# Fitting an antibody to an RBBP9/YdeN family hydrolase

This site mixes oily side chains with polar groups, and a binder must cover the former without stranding the latter from hydrogen-bond partners. The target is an RBBP9/YdeN family alpha/beta hydrolase, possibly just one domain of it, and the binder is an antibody Fv. All structures here are models, and every binding outcome is computed rather than measured.

Target: MRSEPIRYLIVPGWQGSGDEHWQSHWQRSLPNSQRVEQADWLNPDRDAWVAQLERAIAAHATPVILIAHSLGCITVVHWAASAPVELLRRVSGALLVAPADVE

Starting design: VH: EVQLVESGGGLVQPGGSLRLSCAASGFTISDDLIHWVRQAPGKGLEWVASIFQSIGFTSYADSVKGRFTISADTSKNTAYLQMNSLRAEDTAVYYCAREKVEPFLPRILVPQGSFDYWGQGTLVTVSS VL: DIQMTQSPSSLSASVGDRVTITCRASQSIGSYLAWYQQKPGKAPKLLIYSASKLQSGVPSRFSGSRSGTDFTLTISSLQPEDFATYYCQQGYGLPATFGQGTKVEIK

Modelled complex:
């Protein structure tokens, strides 16, 4: 049995000025947090963003909480719909912040 | 039917400690976002800490980080705020509050950003 | 931190008046704004959530609106029980932050 601190993955949306401020507020408030890195923050590609989310979850066996914003919420929902059971079990839970902003 | 009842406030000297309790009824405290919000006498409202117990989420205001610890005991349906190294500026009425959420799946919440139920508060006075 | 600038700090009004209180966010917060009423010695009571949605049990004379980062609470016809302090609060980012309050007094 392993006792490890829970980690936070920040899943931001499209890189507008508001989303950058959202990201910094949450990262500053949550120790042991890191951002899911995307290749193109300005031109979101659903499959690419889902793949990067999955890689970030898979990088450690440590339980993770997902904190998602805007289009990042869509990434989390799409990932969860088809994710391997083994990776779903690593996710302790999620907060989906401001999904209504993308309607 | 939803109720939150705070207790544990009192008079304490600077550098002292107190533990506040927030007993919940009418809902399961571990399945929701619970917050502590304080109000210094004659002043406005300040968020202090948050917990979503069932997933292990906690967060703290910078003014209390490292001194205060939020926790919950699911078996007692109660949240706690352990306050250490208390300062005069921590003097306030402390409220616990529930954030309005939309459940998406178990352990996944869509927080609405507003606090729909509040306790009546417990006074903490930090004075020599 | 997201700063909430609330105005006015206080106002005097008569029963039956239309009262307007405004709140400006220091950045975009979407519709993640709440309005609370607080009477002396009592906990805050949620009036409006999501900028414009009326909380259950709150009289329909209360309404909220948003224009960009500017938010407005309106009481269409002030009643004797509405004399209180009102706070806005953003729930978009952490820390959650409140305006400094608006005290509504009897003229």
């Amino acid at each position: 049995m392993r006792s490890e601190p829970i980690r936070y993955l920040i899943v931001p949306g499209w890189q507008g000025s508001g989303d950058e401020h959202w990201q910094s507020h949450w990262q500053r408030s949550l120790p042991n947090s890191q951002r899911v890195e995307q290749a193109d923050w300005l031109n979101p590609d659903r499959d690419a963003w889902v793949a990067q989310l999955e890689r970030a979850i898979a990088a450690h066996a440590t339980p993770v909480i997902l904190i998602a914003h805007s289009l990042g919420c869509i990434t989390v929902v799409h990932w969860a719909a088809s994710a391997p059971v083994e990776l779903l079990r690593r996710v302790s839970g999620a907060l989906l912040v401001a999904p209504a902003d993308v309607e | 039917e939803v109720q939150l009842v705070e207790s544990g406030g009192g008079l304490v000297q600077p550098g002292g400690s107190l533990r506040l309790s927030c007993a919940a009824s009418g809902f399961t405290i571990s399945d929701d976002l619970i917050h502590w919000v304080r109000q210094a006498p004659g002043k406005g409202l300040e968020w202090v800490a948050s917990i979503f117990q069932s997933i292990g989420f906690t967060s703290y205001a910078d003014s209390v980080k490292g001194r205060f610890t939020i926790s919950a005991d699911t078996s007692k349906n109660t949240a706690y705020l352990q306050m250490n190294s208390l300062r005069a500026e921590d003097t306030a009425v402390y409220y616990c509050a529930r954030e309005k959420v939309e459940p998406f799946l178990p352990r996944i919440l869509v927080p609405q950003g507003s606090f729909d139920y509040w306790g009546q508060g417990t006074l903490v006075t930090v004075s020599s | 931190d997201i700063q909430m600038t609330q105005s006015p700090s206080s106002l005097s009004a008569s029963v039956g008046d239309r009262v307007t209180i405004t709140c400006r966010a220091s950045q975009s917060i979407g519709s993640y704004l709440a309005w609370y009423q607080q009477k002396p010695g009592k906990a805050p009571k949620l009036l409006i959530y999501s900028a414009s949605k009326l909380q259950s049990g709150v009289p329909s004379r209360f309404s909220g609106s948003r224009s960009g980062t500017d938010f407005t609470l309106t009481i269409s016809s002030l009643q004797p029980e509405d004399f209180a302090t009102y706070y806005c609060q953003q729930g978009y980012g952490l820390p959650a932050t409140f305006g400094q309050g608006t005290k509504v007094e009897i003229k």

Numbering is sequential along each chain. Binder residues are marked VH or VL, and unmarked residues belong to the target. Each candidate is compared with the working design, the best so far.

## Candidate 1

Would you call VH p.Gly56Leu and p.Arg107Gln with VL p.Tyr92Leu a gain or a loss?

Result: A large predicted loss, with no reliable pose. VH Gly56 only grazes the target, but the mutations also replace VH Arg107, which hydrogen-bonds to the Ser92 backbone, and VL Tyr92, which rests against Trp22, His69 and Ala98. Their separate effects are unknown.

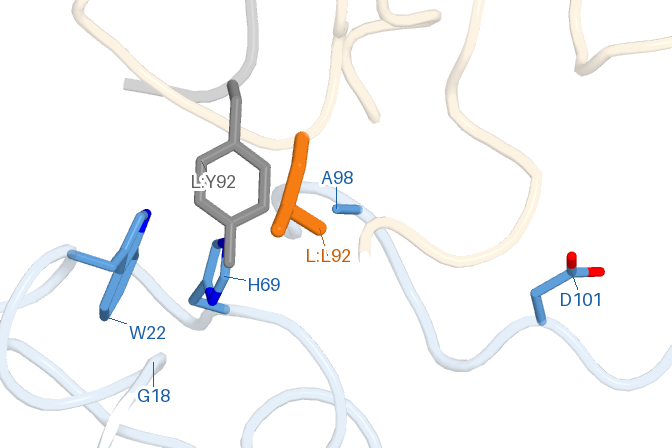
VL p.Tyr92Leu near Trp22, His69 and Ala98, with the old side chain gray, the new one orange and target residues blue. Here and below, any dashes link polar atoms that lie close in one sampled model; the text goes by what most predictions agree on, which may be fewer bonds.

## Candidate 2

What's the verdict on VH p.Phe104Leu and p.Pro111Ala with VL p.Tyr32Arg?

Result: Favorable, with stronger predicted binding. VH Ala111 trades proline's packing on Leu95 and Val97 for a backbone hydrogen bond to Leu96, plausibly because alanine has the NH that proline lacks. VL Arg32 still packs on Ala98 but bonds to the Pro99 backbone instead of Ala98's. VH Leu104 loosens contact with Val77 and Leu96. Together they become the working design.

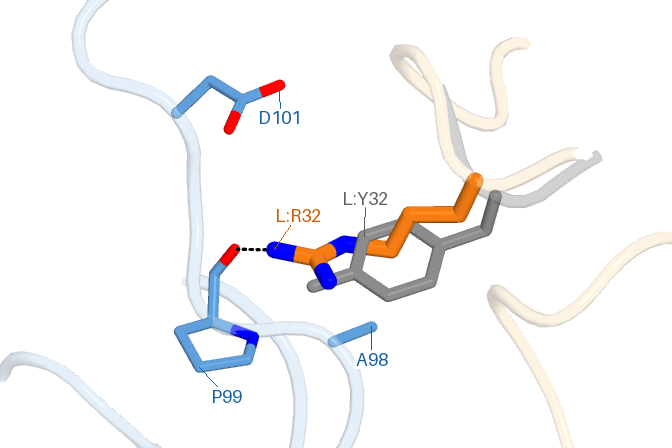
VL p.Tyr32Arg near Ala98, Pro99 and Asp101, with the old binder overlaid on the new pose.

## Candidate 3

Do VH p.Val101Ile and p.Val110Ala with VL p.Gly91Val and p.Tyr92Phe help or hurt?

Result: They hurt predicted binding badly, and no dependable pose emerges. Phenylalanine lacks the hydroxyl with which VL Tyr92 presumably bonds to Ser70, while alanine shortens VH Val110, which covers Leu96 and Pro99. The other mutations enlarge marginal contacts.

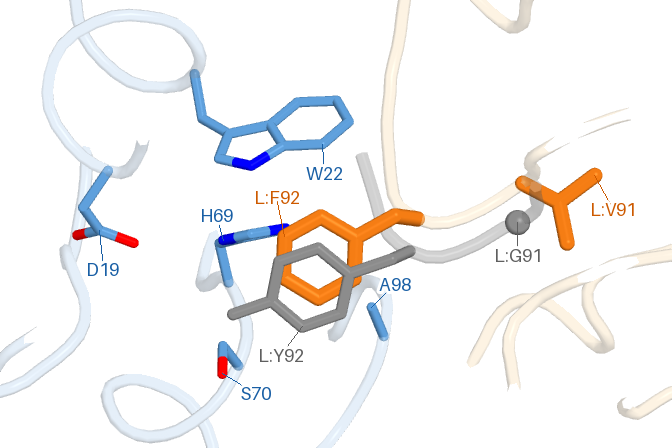
VL p.Tyr92Phe and p.Gly91Val near Trp22, His69, Ser70 and Ala98.

## Candidate 4

What's the outcome of VH p.Phe52Tyr, p.Ile55Val and p.Ser59His with VL p.Tyr92Val?

Result: A large predicted reduction, without a trustworthy pose. VH Phe52 and VH Ile55 pack on Leu95, so added polarity or reduced bulk may be costly there. Valine also lacks VL Tyr92's reach toward His69, Ser70 and Ala98.

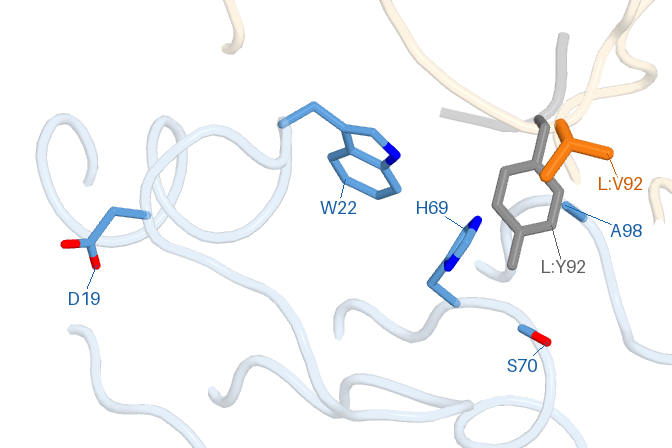
VL p.Tyr92Val near His69, Ser70 and Ala98.

## Candidate 5

How do VH p.Val101Tyr and p.Val110Asp with VL p.Arg32Gln affect engagement?

Result: Much weaker engagement is predicted, and the pose is unresolved. VH Asp110 puts a charge where valine meets nonpolar Leu96 and Pro99, a plausible penalty. Enlarging VH Val101 near Leu95 or shortening VL Arg32 near Pro99 could also contribute.

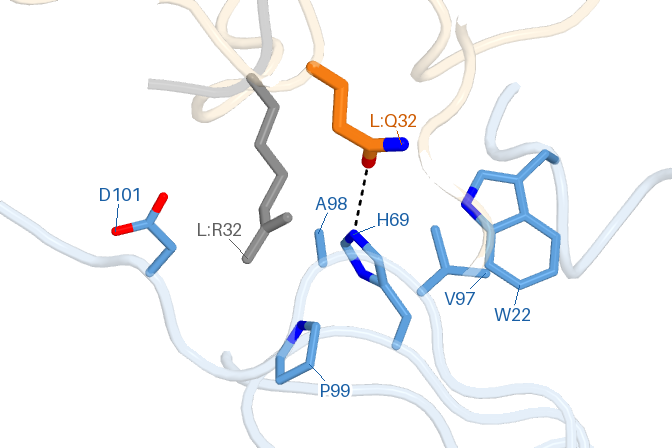
VL p.Arg32Gln near Ala98, Pro99 and Asp101.

## Candidate 6

Are VH p.Leu104Phe, p.Leu109Ser and p.Ala111Asn with VL p.Arg32Leu a gain or a loss?

Result: A predicted loss. VH Ser109 and VH Asn111 preserve the backbone pairing with Ala94 and Leu96, and VH Phe104 packs on Val77. However, VL Leu32 lacks a polar tip and loses the bond to Pro99. The pose shifts, separating VH Ile55 from Tyr8 and Leu95.

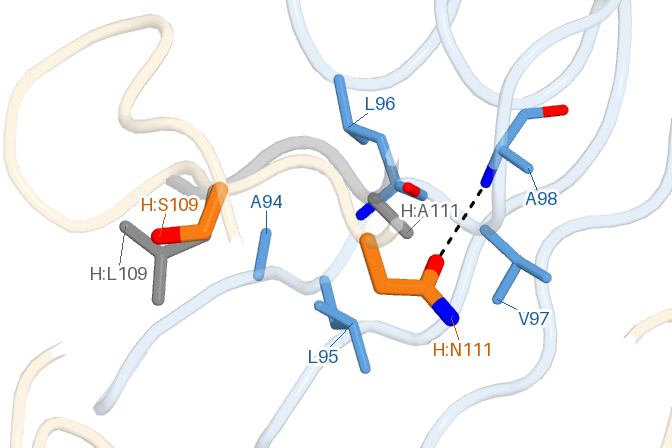
VH p.Ala111Asn and p.Leu109Ser beside Ala94, Leu95 and Leu96.

## Candidate 7

What's the verdict on VH p.Ile55Ala and p.Leu104Phe with VL p.Gly93Asp?

Result: Unfavorable, with far weaker predicted binding. The pose shifts, and VH Ala55 meets Trp26 instead of Ile65, Ile67 and Leu95, perhaps because it is too small for that oily patch. VH Phe104 finds no lasting contact. New hydrogen bonds from VL Asp93 to His21 and Trp22 do not rescue the combination.

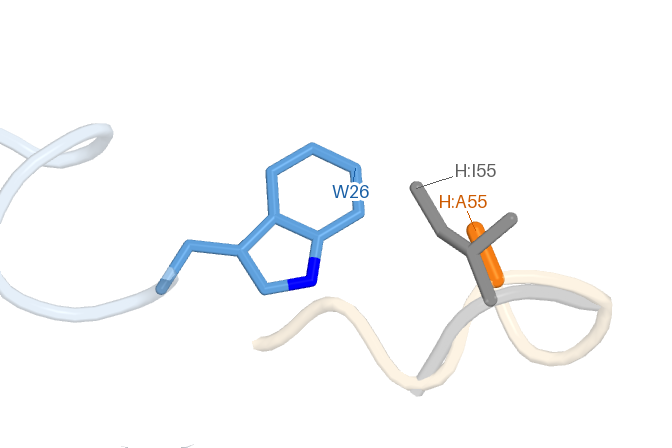
VH p.Ile55Ala near Trp26, with the old binder overlaid on the new pose.

## Candidate 8

Do VH p.Phe52Lys with VL p.Arg32Phe, p.Tyr92Gln and p.Pro95Asn help or hurt?

Result: They hurt greatly in the prediction, leaving no credible pose. Lysine brings charge to the Leu95 contact, and VL Phe32 has no side-chain donor for Pro99. The rings of VL Tyr92 and VL Pro95, which pack on His69 and His25 respectively, also disappear.

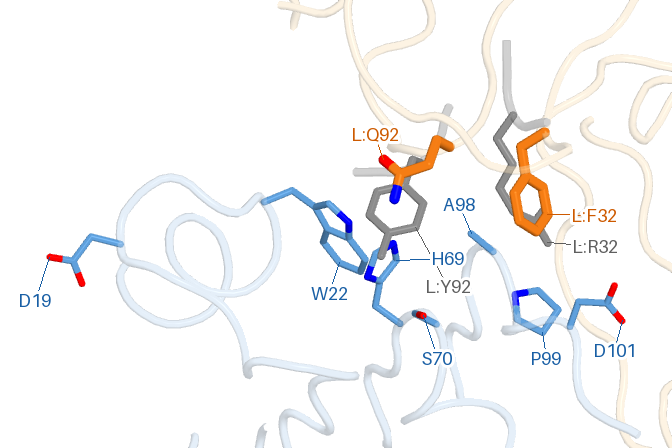
VL p.Tyr92Gln and p.Arg32Phe near His69, Ser70, Ala98 and Pro99.

## Candidate 9

What's the outcome of VH p.Phe52Leu, p.Phe57Lys and p.Leu109Val with VL p.Leu94Ile?

Result: A large predicted reduction. VH Lys57 retains Trp26 and Leu30 but loses Ile67, and its charge probably suits these hydrophobic neighbors poorly. VL Tyr92 also loses its Ser70 bond. VH Leu52 and VH Val109 both pack on Leu95, and VL Ile94 adds Trp22 and Val97, so extra packing does not guarantee improvement.

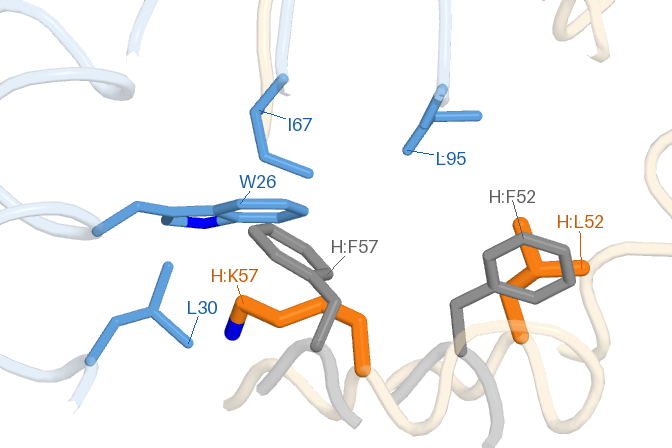
VH p.Phe57Lys and p.Phe52Leu near Trp26, Leu30, Ile67 and Leu95.

## Candidate 10

How do VH p.Gly56Arg and p.Arg107Ile with VL p.Ser31Tyr affect engagement?

Result: Weaker engagement is predicted. VH Ile107 keeps the backbone pairing with Ala94 and packs on Val91, but cannot supply arginine's hydrogen bond to the Val91 backbone. That may outweigh VH Arg56's new contacts with Ile6 and Tyr8. VL Tyr31 merely brushes Glu103.

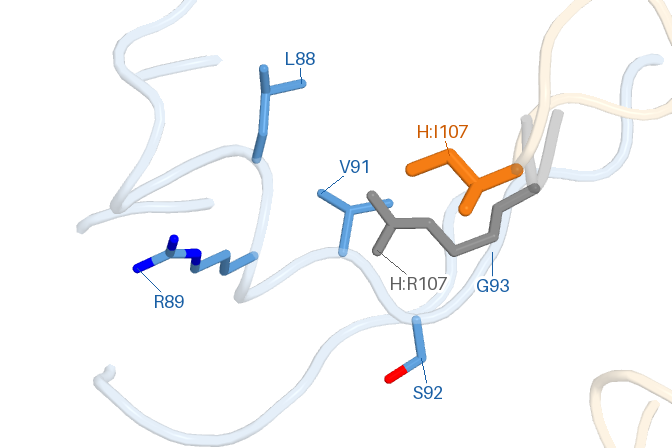
VH p.Arg107Ile near Val91, Ser92 and Gly93.

## Candidate 11

Are VH p.Leu109Ile with VL p.Gly30Ile and p.Arg32Met a gain or a loss?

Result: A predicted loss. VH Ile109 keeps its backbone bonds and adds packing on Leu95, while VL Ile30 only skims Pro99. VL Met32 loses the Pro99 bond, and VL Tyr92 lets go of Ser70. Greasy contact seems a poor replacement for these polar links.

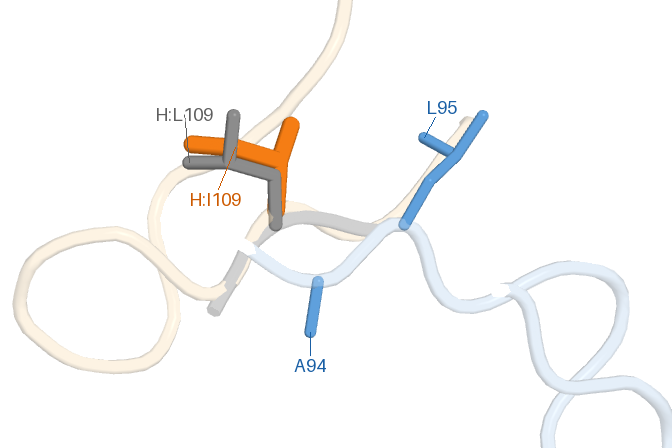
VH p.Leu109Ile beside Ala94 and Leu95.

## Candidate 12

What's the verdict on VH p.Arg107Val?

Result: Unfavorable, with weaker predicted binding. The backbone pairing with Ala94 survives, but the Val91 hydrogen bond and Ser92 packing vanish. This lone mutation shows that the side chain matters, probably through arginine's length and hydrogen-bond donors.

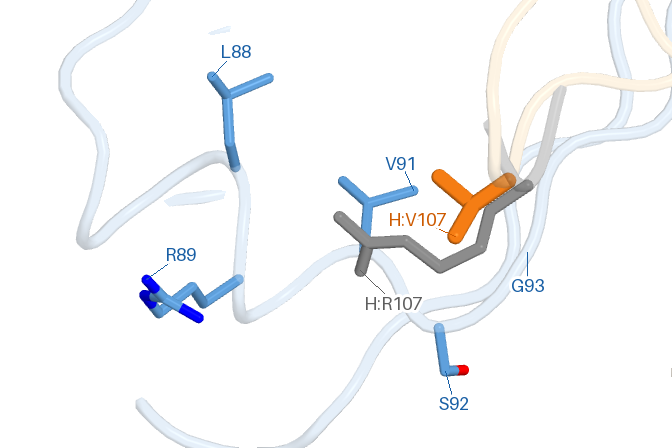
VH p.Arg107Val near Leu88, Val91 and Ser92.

## Candidate 13

Do VH p.Glu102Arg with VL p.Gln27Met, p.Arg32Tyr and p.Gly93Asp help or hurt?

Result: They help predicted binding and become the working design. VL Asp93 hydrogen-bonds to His21, Trp22 and His69, where glycine offered little. The restored VL Tyr32 keeps the Pro99 bond and packs on both Ala98 and Pro99. VH Arg102 and VL Met27 make no stable contact. Elsewhere, VH Gly56 gains a backbone bond to Trp26, and VH Phe57 trades Leu30 for Trp22. VL Asp93 looks useful, but it also appears in candidate 7 and is never tested alone.

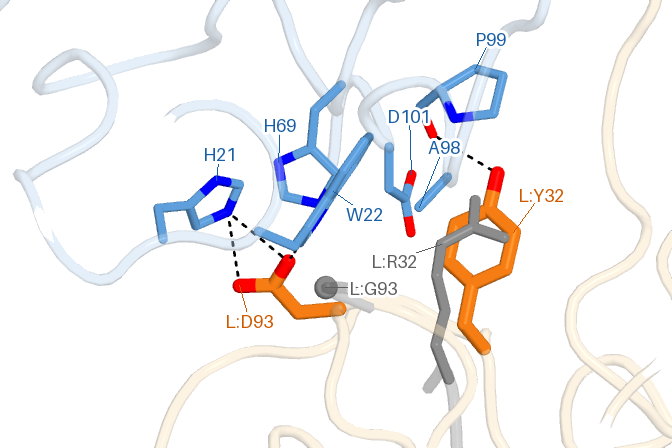
VL p.Arg32Tyr and p.Gly93Asp near His21, Trp22, His69, Ala98 and Pro99.

## Candidate 14

What's the outcome of VH p.Ile55Leu, p.Leu109Pro and p.Ser114Val?

Result: A large predicted reduction. Lacking a backbone NH, VH Pro109 loses the Ala94 hydrogen bond while keeping the one to Leu96, which likely weakens the strand pairing. VH Leu55 exchanges Ile67 for Gly93 and Ala94, and VH Val114 makes no persistent contact.

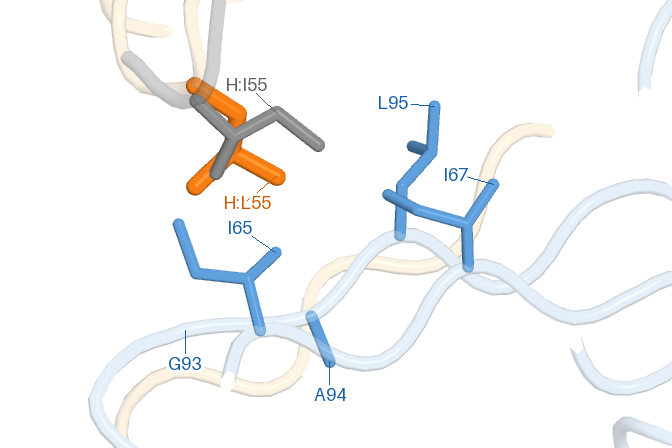
VH p.Ile55Leu near Ile65, Ile67, Gly93, Ala94 and Leu95.

## Candidate 15

How do VL p.Ser31Asp, p.Tyr32Thr and p.Tyr92His affect engagement?

Result: Much weaker engagement is predicted. VL Asp31 brings negative charge close to Asp101, inviting repulsion. The shorter VL Thr32 loses Pro99, and VL His92 keeps His69 and Ala98 but loses Ser70. Each could contribute.

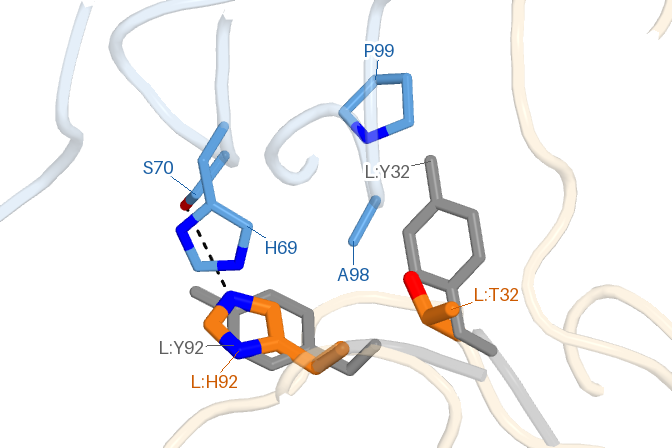
VL p.Tyr92His and p.Tyr32Thr near His69, Ser70, Ala98 and Pro99.

## Candidate 16

Is VL p.Tyr92Thr a gain or a loss?

Result: A predicted loss. The backbone bond to His69 remains, but the Ser70 hydrogen bond and the packing on His69, Ser70 and Ala98 go. A hydroxyl alone seems insufficient without the ring that positions it, consistent with the poorer showing of every candidate replacing this tyrosine.

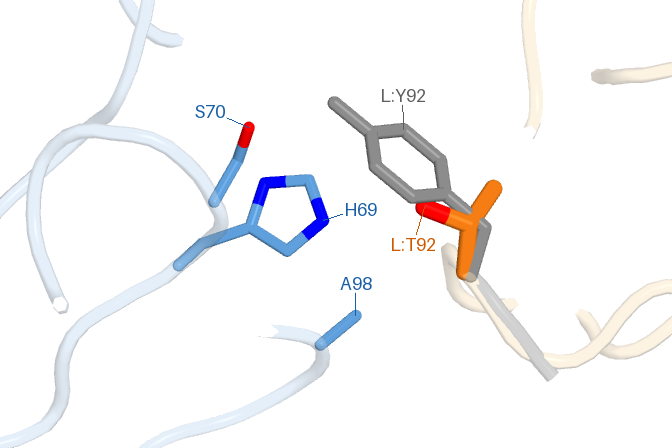
VL p.Tyr92Thr near His69, Ser70 and Ala98.

## Candidate 17

What's the verdict on VL p.Gly30Arg?

Result: Favorable, with stronger predicted binding, and the mutation is kept. Where glycine has no lasting contact, arginine packs on Ala100 and Glu103, hydrogen-bonds to the Asp101 backbone and forms a salt bridge with Glu103. Its length and positive charge appear well matched to this acidic loop.

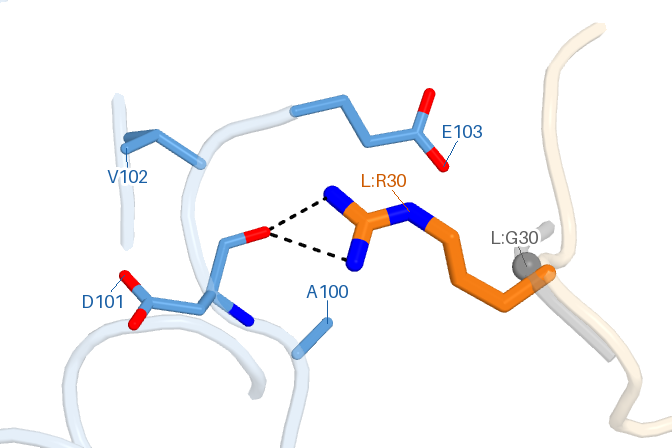
VL p.Gly30Arg near Ala100, Asp101 and Glu103.

## The final design

Candidate 17 is best overall, with a confidently modeled interface and far better predicted binding than the start. It carries VH p.Glu102Arg, p.Phe104Leu and p.Pro111Ala with VL p.Gln27Met, p.Gly30Arg and p.Gly93Asp.

Final sequence: VH: EVQLVESGGGLVQPGGSLRLSCAASGFTISDDLIHWVRQAPGKGLEWVASIFQSIGFTSYADSVKGRFTISADTSKNTAYLQMNSLRAEDTAVYYCAREKVRPLLPRILVAQGSFDYWGQGTLVTVSS VL: DIQMTQSPSSLSASVGDRVTITCRASMSIRSYLAWYQQKPGKAPKLLIYSASKLQSGVPSRFSGSRSGTDFTLTISSLQPEDFATYYCQQGYDLPATFGQGTKVEIK

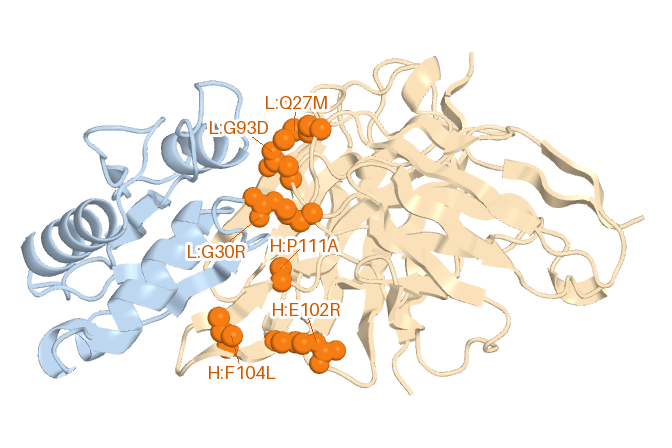
The final complex, with the target pale blue, the binder pale orange and side chains differing from the start as orange spheres.

## What this target wants

The predictions favor a VH loop that pairs its backbone with Ala94 and Leu96 through VH Arg107, VH Leu109 and VH Ala111. They favor hydrophobic side chains at VH 52, 55, 57, 108 and 110, covering the surface around Trp26, Ile65, Ile67, Leu95 and Leu96.

Around that core, single mutations support arginine at VH 107 for the Val91 backbone, tyrosine at VL 92 for His69 and Ser70, and arginine at VL 30 for Glu103. Combined mutations suggest a long hydrogen-bond donor at VL 32 for Pro99, and aspartate at VL 93 for His21, Trp22 and His69.

The predictions disfavor shortening VH Arg107 or VL Tyr92. Less certainly, they argue against proline in the pairing strand, charges on the oily surface and acidic side chains beside Asp101.